# Substitutions in a minibinder against a hexapeptide transferase

The target is Transferase hexapeptide (Six repeat-containing protein), from Cyclobacteriaceae.

Target sequence: MFHRVWSQIYRLLYLPSHIIIEGDPIDIIIGRNCYFEKGVRISNKSGGKIEIGENNVFLTGVILATYGGAINIGNNCSFNPYCVIYGHGGLWIGNYVRIATHTIIIPANHIFESRDLPITKQGLTKKGIRIGDDVWIGANVTILDNVIVGKGCVIGAGAVVNKNTSDFGVYGGVPSKQIGKR

Starting minibinder: MPKKFKKIFEVDLDKDPKVTFDDLKEFAKEFNLKYEDHGDYLEITGPMGNVLIFSKDKKGYIKDVLFLKLER

In silico complex, binder last:
Amino acid sequence: MFHRVWSQIYRLLYLPSHIIIEGDPIDIIIGRNCYFEKGVRISNKSGGKIEIGENNVFLTGVILATYGGAINIGNNCSFNPYCVIYGHGGLWIGNYVRIATHTIIIPANHIFESRDLPITKQGLTKKGIRIGDDVWIGANVTILDNVIVGKGCVIGAGAVVNKNTSDFGVYGGVPSKQIGKR
Amino acid sequence: MPKKFKKIFEVDLDKDPKVTFDDLKEFAKEFNLKYEDHGDYLEITGPMGNVLIFSKDKKGYIKDVLFLKLER
Repeated sequence: MFHRVWSQIYRLLYLPSHIIIEGDPIDIIIGRNCYFEKGVRISNKSGGKIEIGENNVFLTGVILATYGGAINIGNNCSFNPYCVIYGHGGLWIGNYVRIATHTIIIPANHIFESRDLPITKQGLTKKGIRIGDDVWIGANVTILDNVIVGKGCVIGAGAVVNKNTSDFGVYGGVPSKQIGKR
Repeated sequence: MPKKFKKIFEVDLDKDPKVTFDDLKEFAKEFNLKYEDHGDYLEITGPMGNVLIFSKDKKGYIKDVLFLKLER
């Protein structure tokens, strides 16, 4: 039986050392059997927590950055090179998710409705993003704030997902539309 | 000690088990980890090269844990 102090000592000693880790490692939790290529960056320097389950793969150039929110990744997921995964309003990724090269997940949006202020001074929405189990996200996909990607979805390469998807749907395009079903 | 260390947590001596340097050395031996006892502090090096630094109070119980990531 592991007490809090001992489990934290063990976990911290076993954090990957060949990738870039920025911020507070006490809030970066990585489960067993995860594989990280050199060039991966994991950062909570703006605050927030990163929790990664077991048996996940992160290939070169993947960025996980909380930006004050949380990033939660389940088990048996793969992130191909140069994916950018932000945490602003919270990000929850389930199990058996496959994310192809250069996909960007951004749980924030600039507010821009006032013409009396620069956009940079109008703040952000931070509703969050959820991705269900058994989802395949193609290359060069953008997933925007306030989106739930239903379990079992397939998202075609190059799509921009700006609305919730139905479970087991196949989506593509800009903005994405349902083009099929599993 | 020219290395950059960041305090990562503090042991709550009212709630957490009281741990000594000897307990930490036994932990290190059990997991085949290198350690260095400097008297005022103890270093344990993980298998990936990360280093934890432990301080102790006047009674010999661990109070602060600091983390050092090796620079490349």

All structures and binding changes described here are computed predictions, not measurements.

## F54L

Problem: Should F54L be considered a predicted gain-of-binding variant over the incumbent, the best design so far?

Solution: No, predicted binding is neutral, and the starting design stays. Binder Phe54, on the fourth strand, rests against Ile9 of the target's helix. Leucine keeps that contact, which suggests that a smaller nonpolar side chain can do the job without a ring.

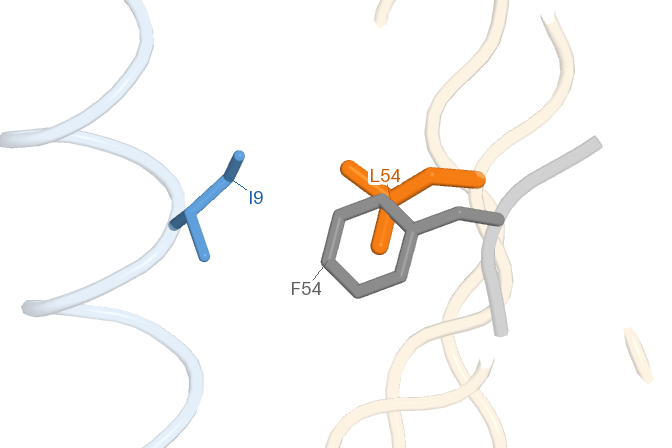
F54L beside target Ile9, with the old side chain in gray, the new one in orange and the target in blue. The close-ups each come from a single predicted structure, whose polar contacts are dashed; the text counts only contacts that most of the models share.

## L52Y

Problem: Pick the right word for the L52Y variant's predicted binding: stronger or weaker?

Solution: Weaker, so it is dropped. Binder Leu52, also on the fourth strand, nestles among target Ile9, Leu12 and Leu13. With tyrosine, the complex cannot be modelled reliably, so the new contacts are unknown. A bulky ring with a polar tip probably fits poorly among these aliphatic side chains.

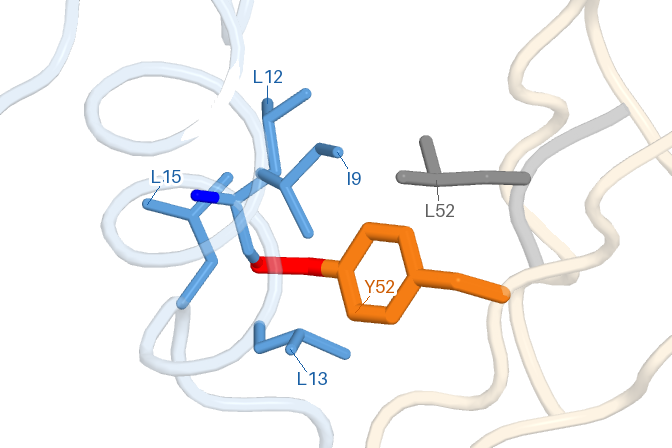
L52Y with target Ile9, Leu12, Leu13 and Leu15.

## F67L

Problem: What's the predicted binding outcome of F67L?

Solution: No meaningful shift, and the incumbent stays. Binder Phe67 reaches from the fifth strand to target Leu12, Leu15 and Pro25, whereas the shorter leucine makes no lasting contact. Other contacts come and go, and the gains may offset the losses: binder Asn50, for example, picks up a hydrogen bond to the backbone of target Leu12.

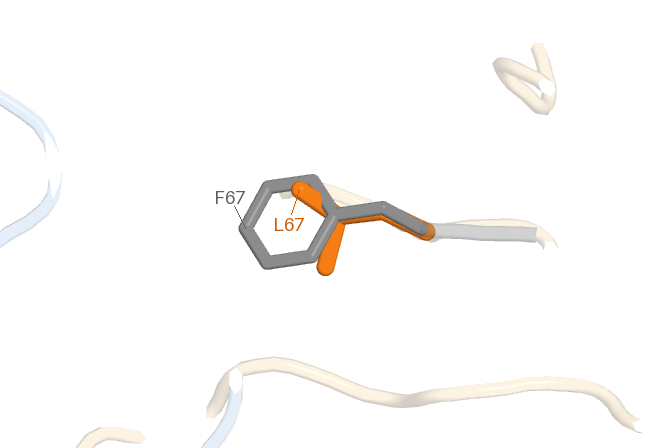
F67L, with the old binder laid onto the new pose and no target residue near enough to draw.

## E71Q

Problem: Does E71Q count as a predicted gain-of-binding variant?

Solution: Yes, it is predicted to gain binding and becomes the incumbent. The substitution removes a negative charge from the binder's C-terminal loop. Neither Glu71 nor Gln71 holds a steady contact with the target here, so the contacts do not explain the gain.

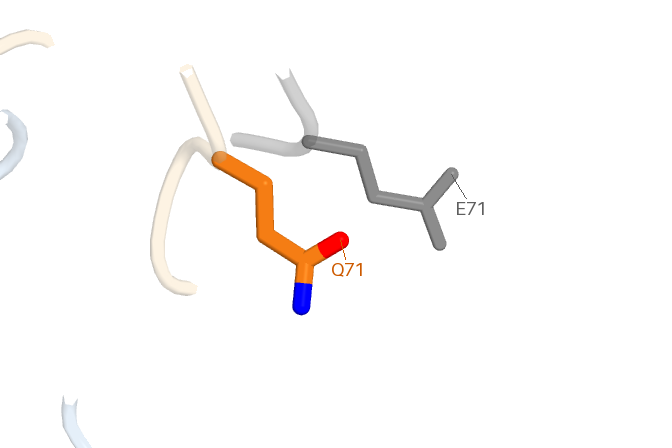
E71Q, with no target residue near enough to draw.

## F27Y+F31N+M48Q

Problem: Is the predicted binding of F27Y+F31N+M48Q stronger or weaker?

Solution: Weaker, and the set is discarded. On the incumbent's helix, Phe27 lies against target Trp6, Ile9 and Tyr10, and Phe31 against Tyr10. Binder Met48, in a loop, hydrogen-bonds through its backbone to target Ser17. The variant's placement is uncertain. Making a greasy helix face more polar is a plausible cause, but no single substitution can be blamed.

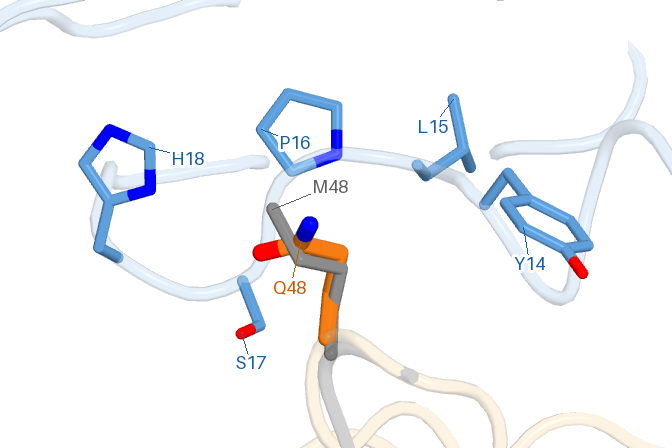
M48Q beside target residues Tyr14 through His18.

## V11M+G46Y+R72W

Problem: What binding outcome is predicted for V11M+G46Y+R72W?

Solution: A large reduction, so none is kept. In the incumbent, loop residue Val11 touches target Val5, Gly46 on the third strand grazes target Leu13, and terminal Arg72 brushes target Ser17. The variant yields no trustworthy arrangement. A ring in place of glycine could crowd the target's helix or strain the binder's fold, though its effect cannot be separated from the other two.

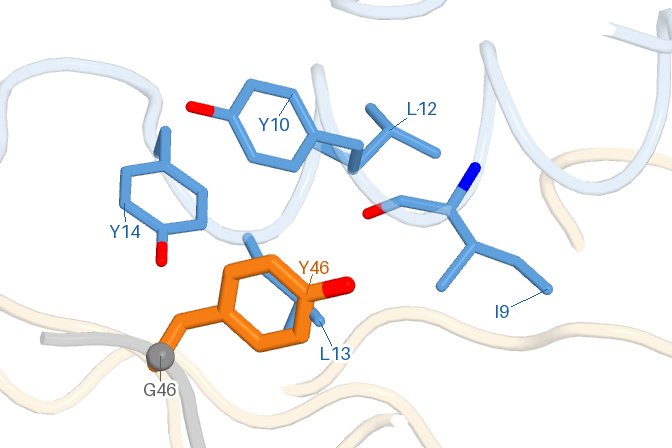
G46Y, laid onto the earlier design's pose, with target Ile9, Tyr10, Leu12, Leu13 and Tyr14.

## D16A+L52Y+F54L

Problem: Should D16A+L52Y+F54L be considered a predicted gain-of-binding variant?

Solution: No, it is predicted to lose a great deal of binding and is dropped. Binder Asp16, in a loop, forms a salt bridge with target Arg4 and touches Val5, while binder Leu52 and Phe54 share target Ile9. The new complex is too uncertain to read. Alanine cannot form the salt bridge, and L52Y was already unfavorable alone. F54L was neutral alone, but may behave differently beside a tyrosine.

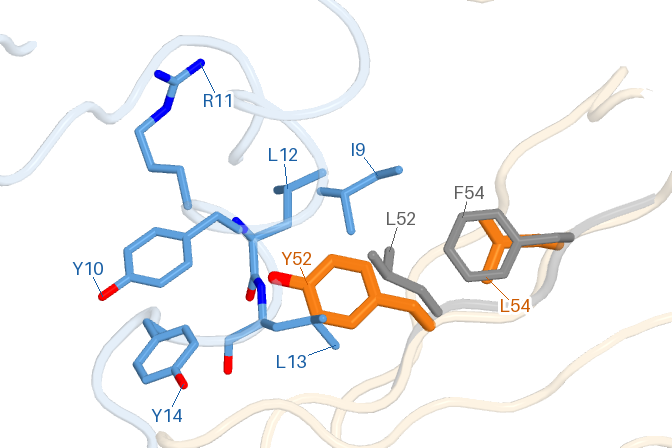
L52Y+F54L, laid onto the earlier design's pose, with target residues Ile9 through Tyr14.

## F9Y

Problem: Pick the word for the F9Y variant's predicted binding: stronger or weaker?

Solution: Stronger, and F9Y joins E71Q in the incumbent. Binder Phe9, on the first strand, touches target Gln8, Leu12 and Ile26, while Tyr9 sits against target Val5 and Ile9 instead. Binder Leu24 gains contact with target Tyr10, including a hydrogen bond from its own backbone, and the salt bridge between binder Asp16 and target Arg4 disappears. The benefit may come from this resettling along the target's helix, since the added hydroxyl shows no hydrogen bond to the target.

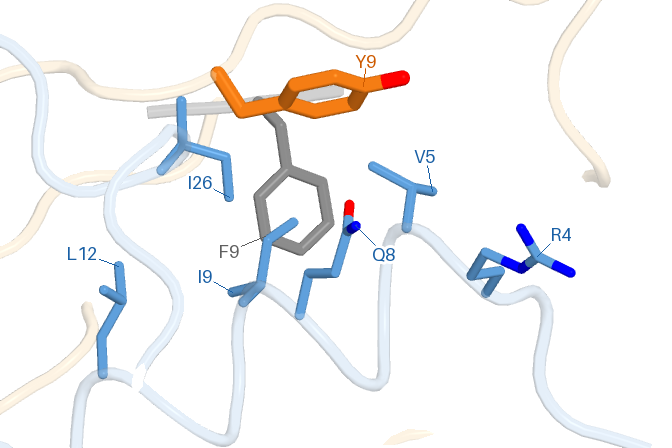
F9Y with target Arg4, Val5, Gln8, Ile9, Leu12 and Ile26.

## K69H

Problem: What's the predicted binding outcome of K69H?

Solution: A reduction, so the incumbent stays. Binder Lys69, on the fifth strand, hydrogen-bonds to the backbones of target Pro16 and Ile19 and leans on Ile21. Histidine retains the Pro16 bond and the Ile21 contact but loses the Ile19 bond. Binder Gln71 also loses the bonds it makes in the incumbent to the backbones of target Ser17 and Ile19. In this pose, the shorter side chain seems to hold the target's loop less well.

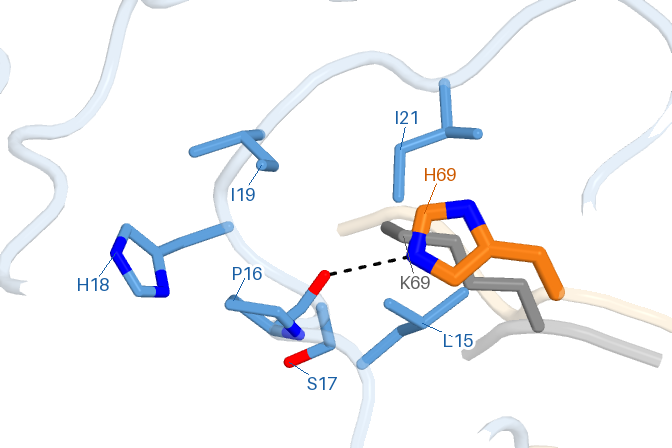
K69H with target residues Leu15 through Ile19, and Ile21.

## K3Y+P17A+K69H

Problem: Is K3Y+P17A+K69H predicted to be a gain-of-binding variant?

Solution: Yes, it gains predicted binding, and all three substitutions are carried forward. Binder position 3, in the N-terminal loop, has no stable target contact as lysine or tyrosine. In another binder loop, Pro17 touches target His3, whereas Ala17 meets Val5. His69 again bonds to the backbone of target Pro16, and now lies against Ser17, Ile19 and Ile21.

The pose also shifts. Binder Tyr9 leaves target Val5 and Ile9 for Ile21 and Pro25, and hydrogen-bonds to the Ile21 backbone, which phenylalanine's side chain could not do. Because K69H alone was unfavorable, the gain appears to need at least one of its companions, but which one is unresolved.

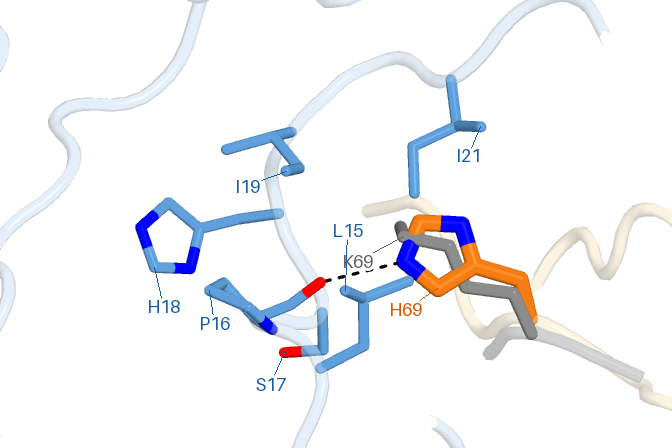
K69H within the triple substitution, with target residues Leu15 through Ile19, and Ile21.

## M48K

Problem: Which word fits the M48K variant's predicted binding, stronger or weaker?

Solution: Stronger, making it the incumbent. By now binder Met48 only skims target Leu13, Tyr14, Leu15 and Ser17. Lys48 makes a backbone hydrogen bond to target Ser17, and binder Leu70 gains contact with target His18, including a backbone-to-backbone bond. These bonds use the binder's main chain, so lysine may help by letting the loop settle; no salt bridge to the target appears.

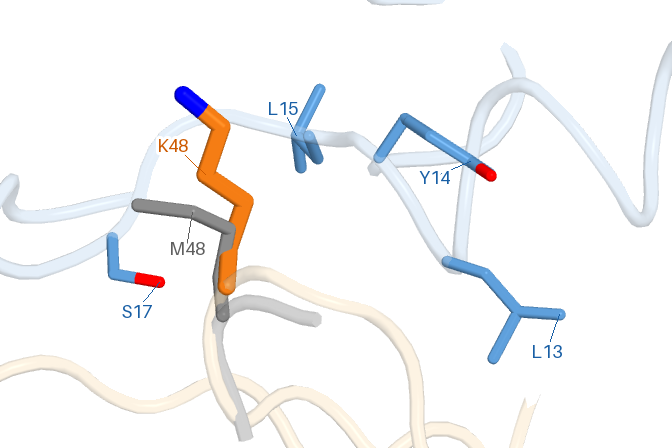
M48K with target Leu13, Tyr14, Leu15 and Ser17.

## F67M

Problem: What binding outcome is expected of F67M?

Solution: A reduction, so Phe67 stays. Methionine reaches the same target residues, Leu12, Leu15 and Pro25, and binder Val11 even adds contacts with target Leu12 and Ile26. The contacts do not account for the loss, especially as leucine at position 67 was tolerated in the starting design.

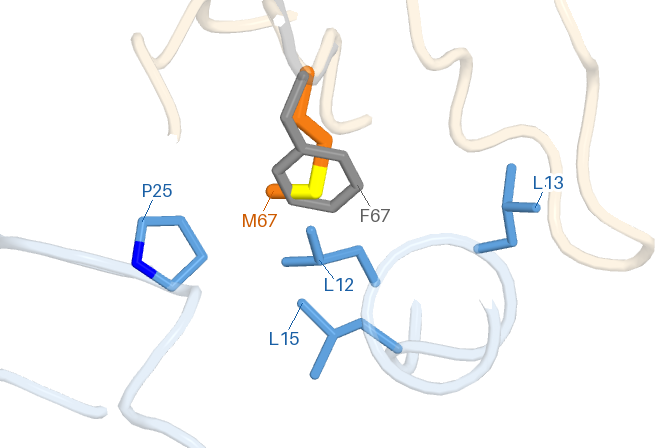
F67M with target Leu12, Leu13, Leu15 and Pro25.

## I62M

Problem: Should I62M be considered a predicted gain-of-binding variant?

Solution: No, predicted binding is neutral, and it is not adopted. Binder Ile62 sits in a loop with no consistent target contact. The longer methionine just reaches target Val5, while binder Val19 loses its contact with that residue. This small exchange at the interface's edge seems to matter little.

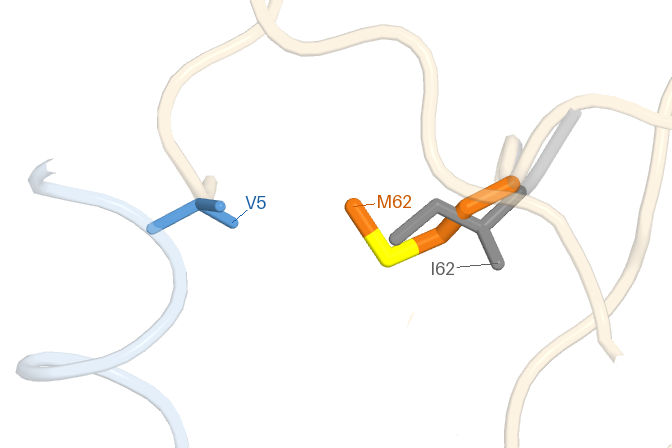
I62M near target Val5.

## R72Q

Problem: Is the R72Q variant's predicted binding stronger or weaker?

Solution: Neither; it is about equal, and Arg72 remains. The binder's last residue hydrogen-bonds to target His18 through its backbone, and glutamine does the same. Arginine's positive charge therefore looks dispensable.

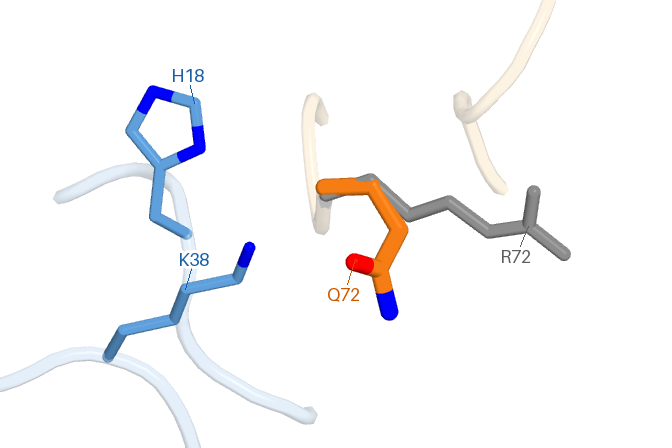
R72Q with target His18 and Lys38.

## H69V

Problem: What's the predicted binding outcome of H69V?

Solution: A large reduction, and the substitution is rejected. Binder His69 bonds to the backbone of target Pro16 and rests on Ile19 and Ile21. Valine is short, has no side-chain hydrogen-bond donor, and only glances off target Ser17. Neighboring binder Leu70 loses its hold on target Ser17 and His18, backbone bond included. Position 69 thus appears to anchor this stretch of the strand.

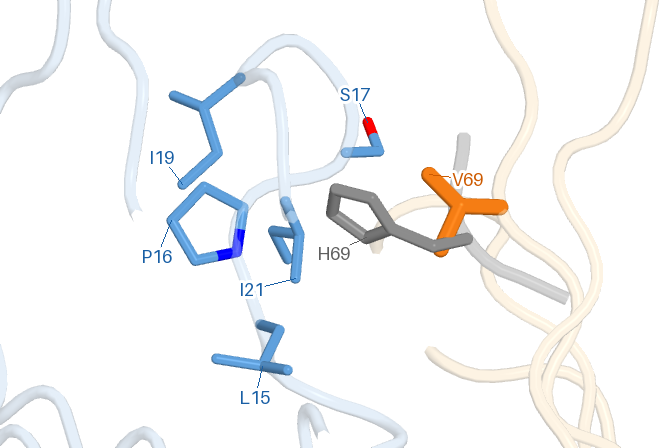
H69V with target Leu15, Pro16, Ser17, Ile19 and Ile21.

## F54Y

Problem: Does F54Y qualify as a predicted gain-of-binding variant?

Solution: No, it is predicted to lose binding heavily, so Phe54 stays. Phenylalanine contacts target Ile9, but the tyrosine variant cannot be placed on the target with any assurance. Since leucine was tolerated here earlier, the likely trouble is the hydroxyl, which adds length and polarity in a nonpolar spot.

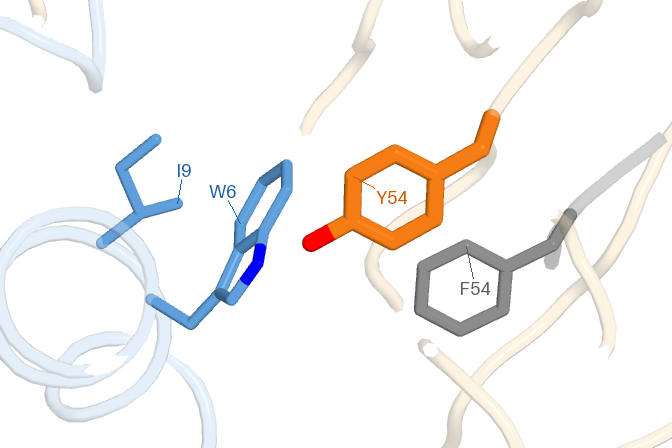
F54Y with target Trp6 and Ile9.

## D16S

Problem: Pick the right word for the D16S variant's predicted binding: stronger or weaker?

Solution: Neither; it is about equal, and the incumbent stays. Binder Asp16, no longer paired with target Arg4, has only a marginal contact with target His3. Serine hydrogen-bonds to His3, but binder Asp14 loses contact with target Val5, and the two changes may cancel.

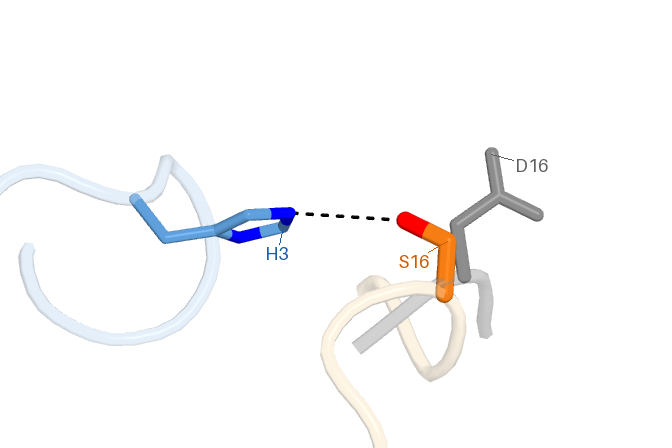
D16S beside target His3.

## The final design

The best design carries K3Y+F9Y+P17A+M48K+K69H+E71Q. It is predicted to bind far better than the starting design, and its interface is modelled with confidence.

Final sequence: MPYKFKKIYEVDLDKDAKVTFDDLKEFAKEFNLKYEDHGDYLEITGPKGNVLIFSKDKKGYIKDVLFLHLQR

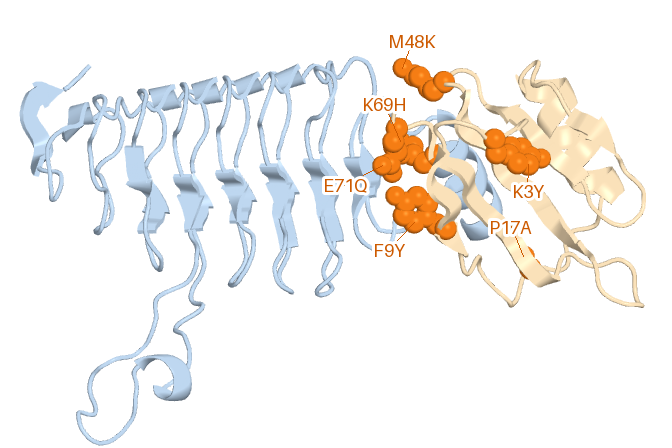
The final complex, with the target in pale blue, the binder in pale orange and the side chains that differ from the start as orange spheres.

## What this target wants from a binder

The predictions favor a nonpolar surface around the target's N-terminal helix. Binder Val19, Leu24, Phe27 and Phe31 cover target Val5, Trp6, Ile9 and Tyr10, while binder Ile44, Leu52 and Phe54 meet target Ile9, Leu12 and Leu13. Leucine suits position 52, and phenylalanine or leucine suits 54. Phenylalanine at 67 spans target Leu12, Leu15 and Pro25, and is preferred to methionine.

Along the target's following loop and strand, the predictions favor hydrogen bonds to the backbone. Binder Asn50 bonds to target Leu12 and Leu15, His69 to Pro16, Leu70 to His18, and Lys7 and Tyr9 to Ile21. Position 69 appears to need a donor with enough reach, and histidine was favored only together with K3Y+P17A. Lysine at 48 and glutamine at 71 each improve predicted binding, while the charges at 16 and 72 look optional in the final pose.

The predictions argue against tyrosine at 52 or 54 and valine at 69. More tentatively, because these changes were tried only in combination, they also discourage polar replacements for Phe27 and Phe31 and a bulky residue in place of Gly46.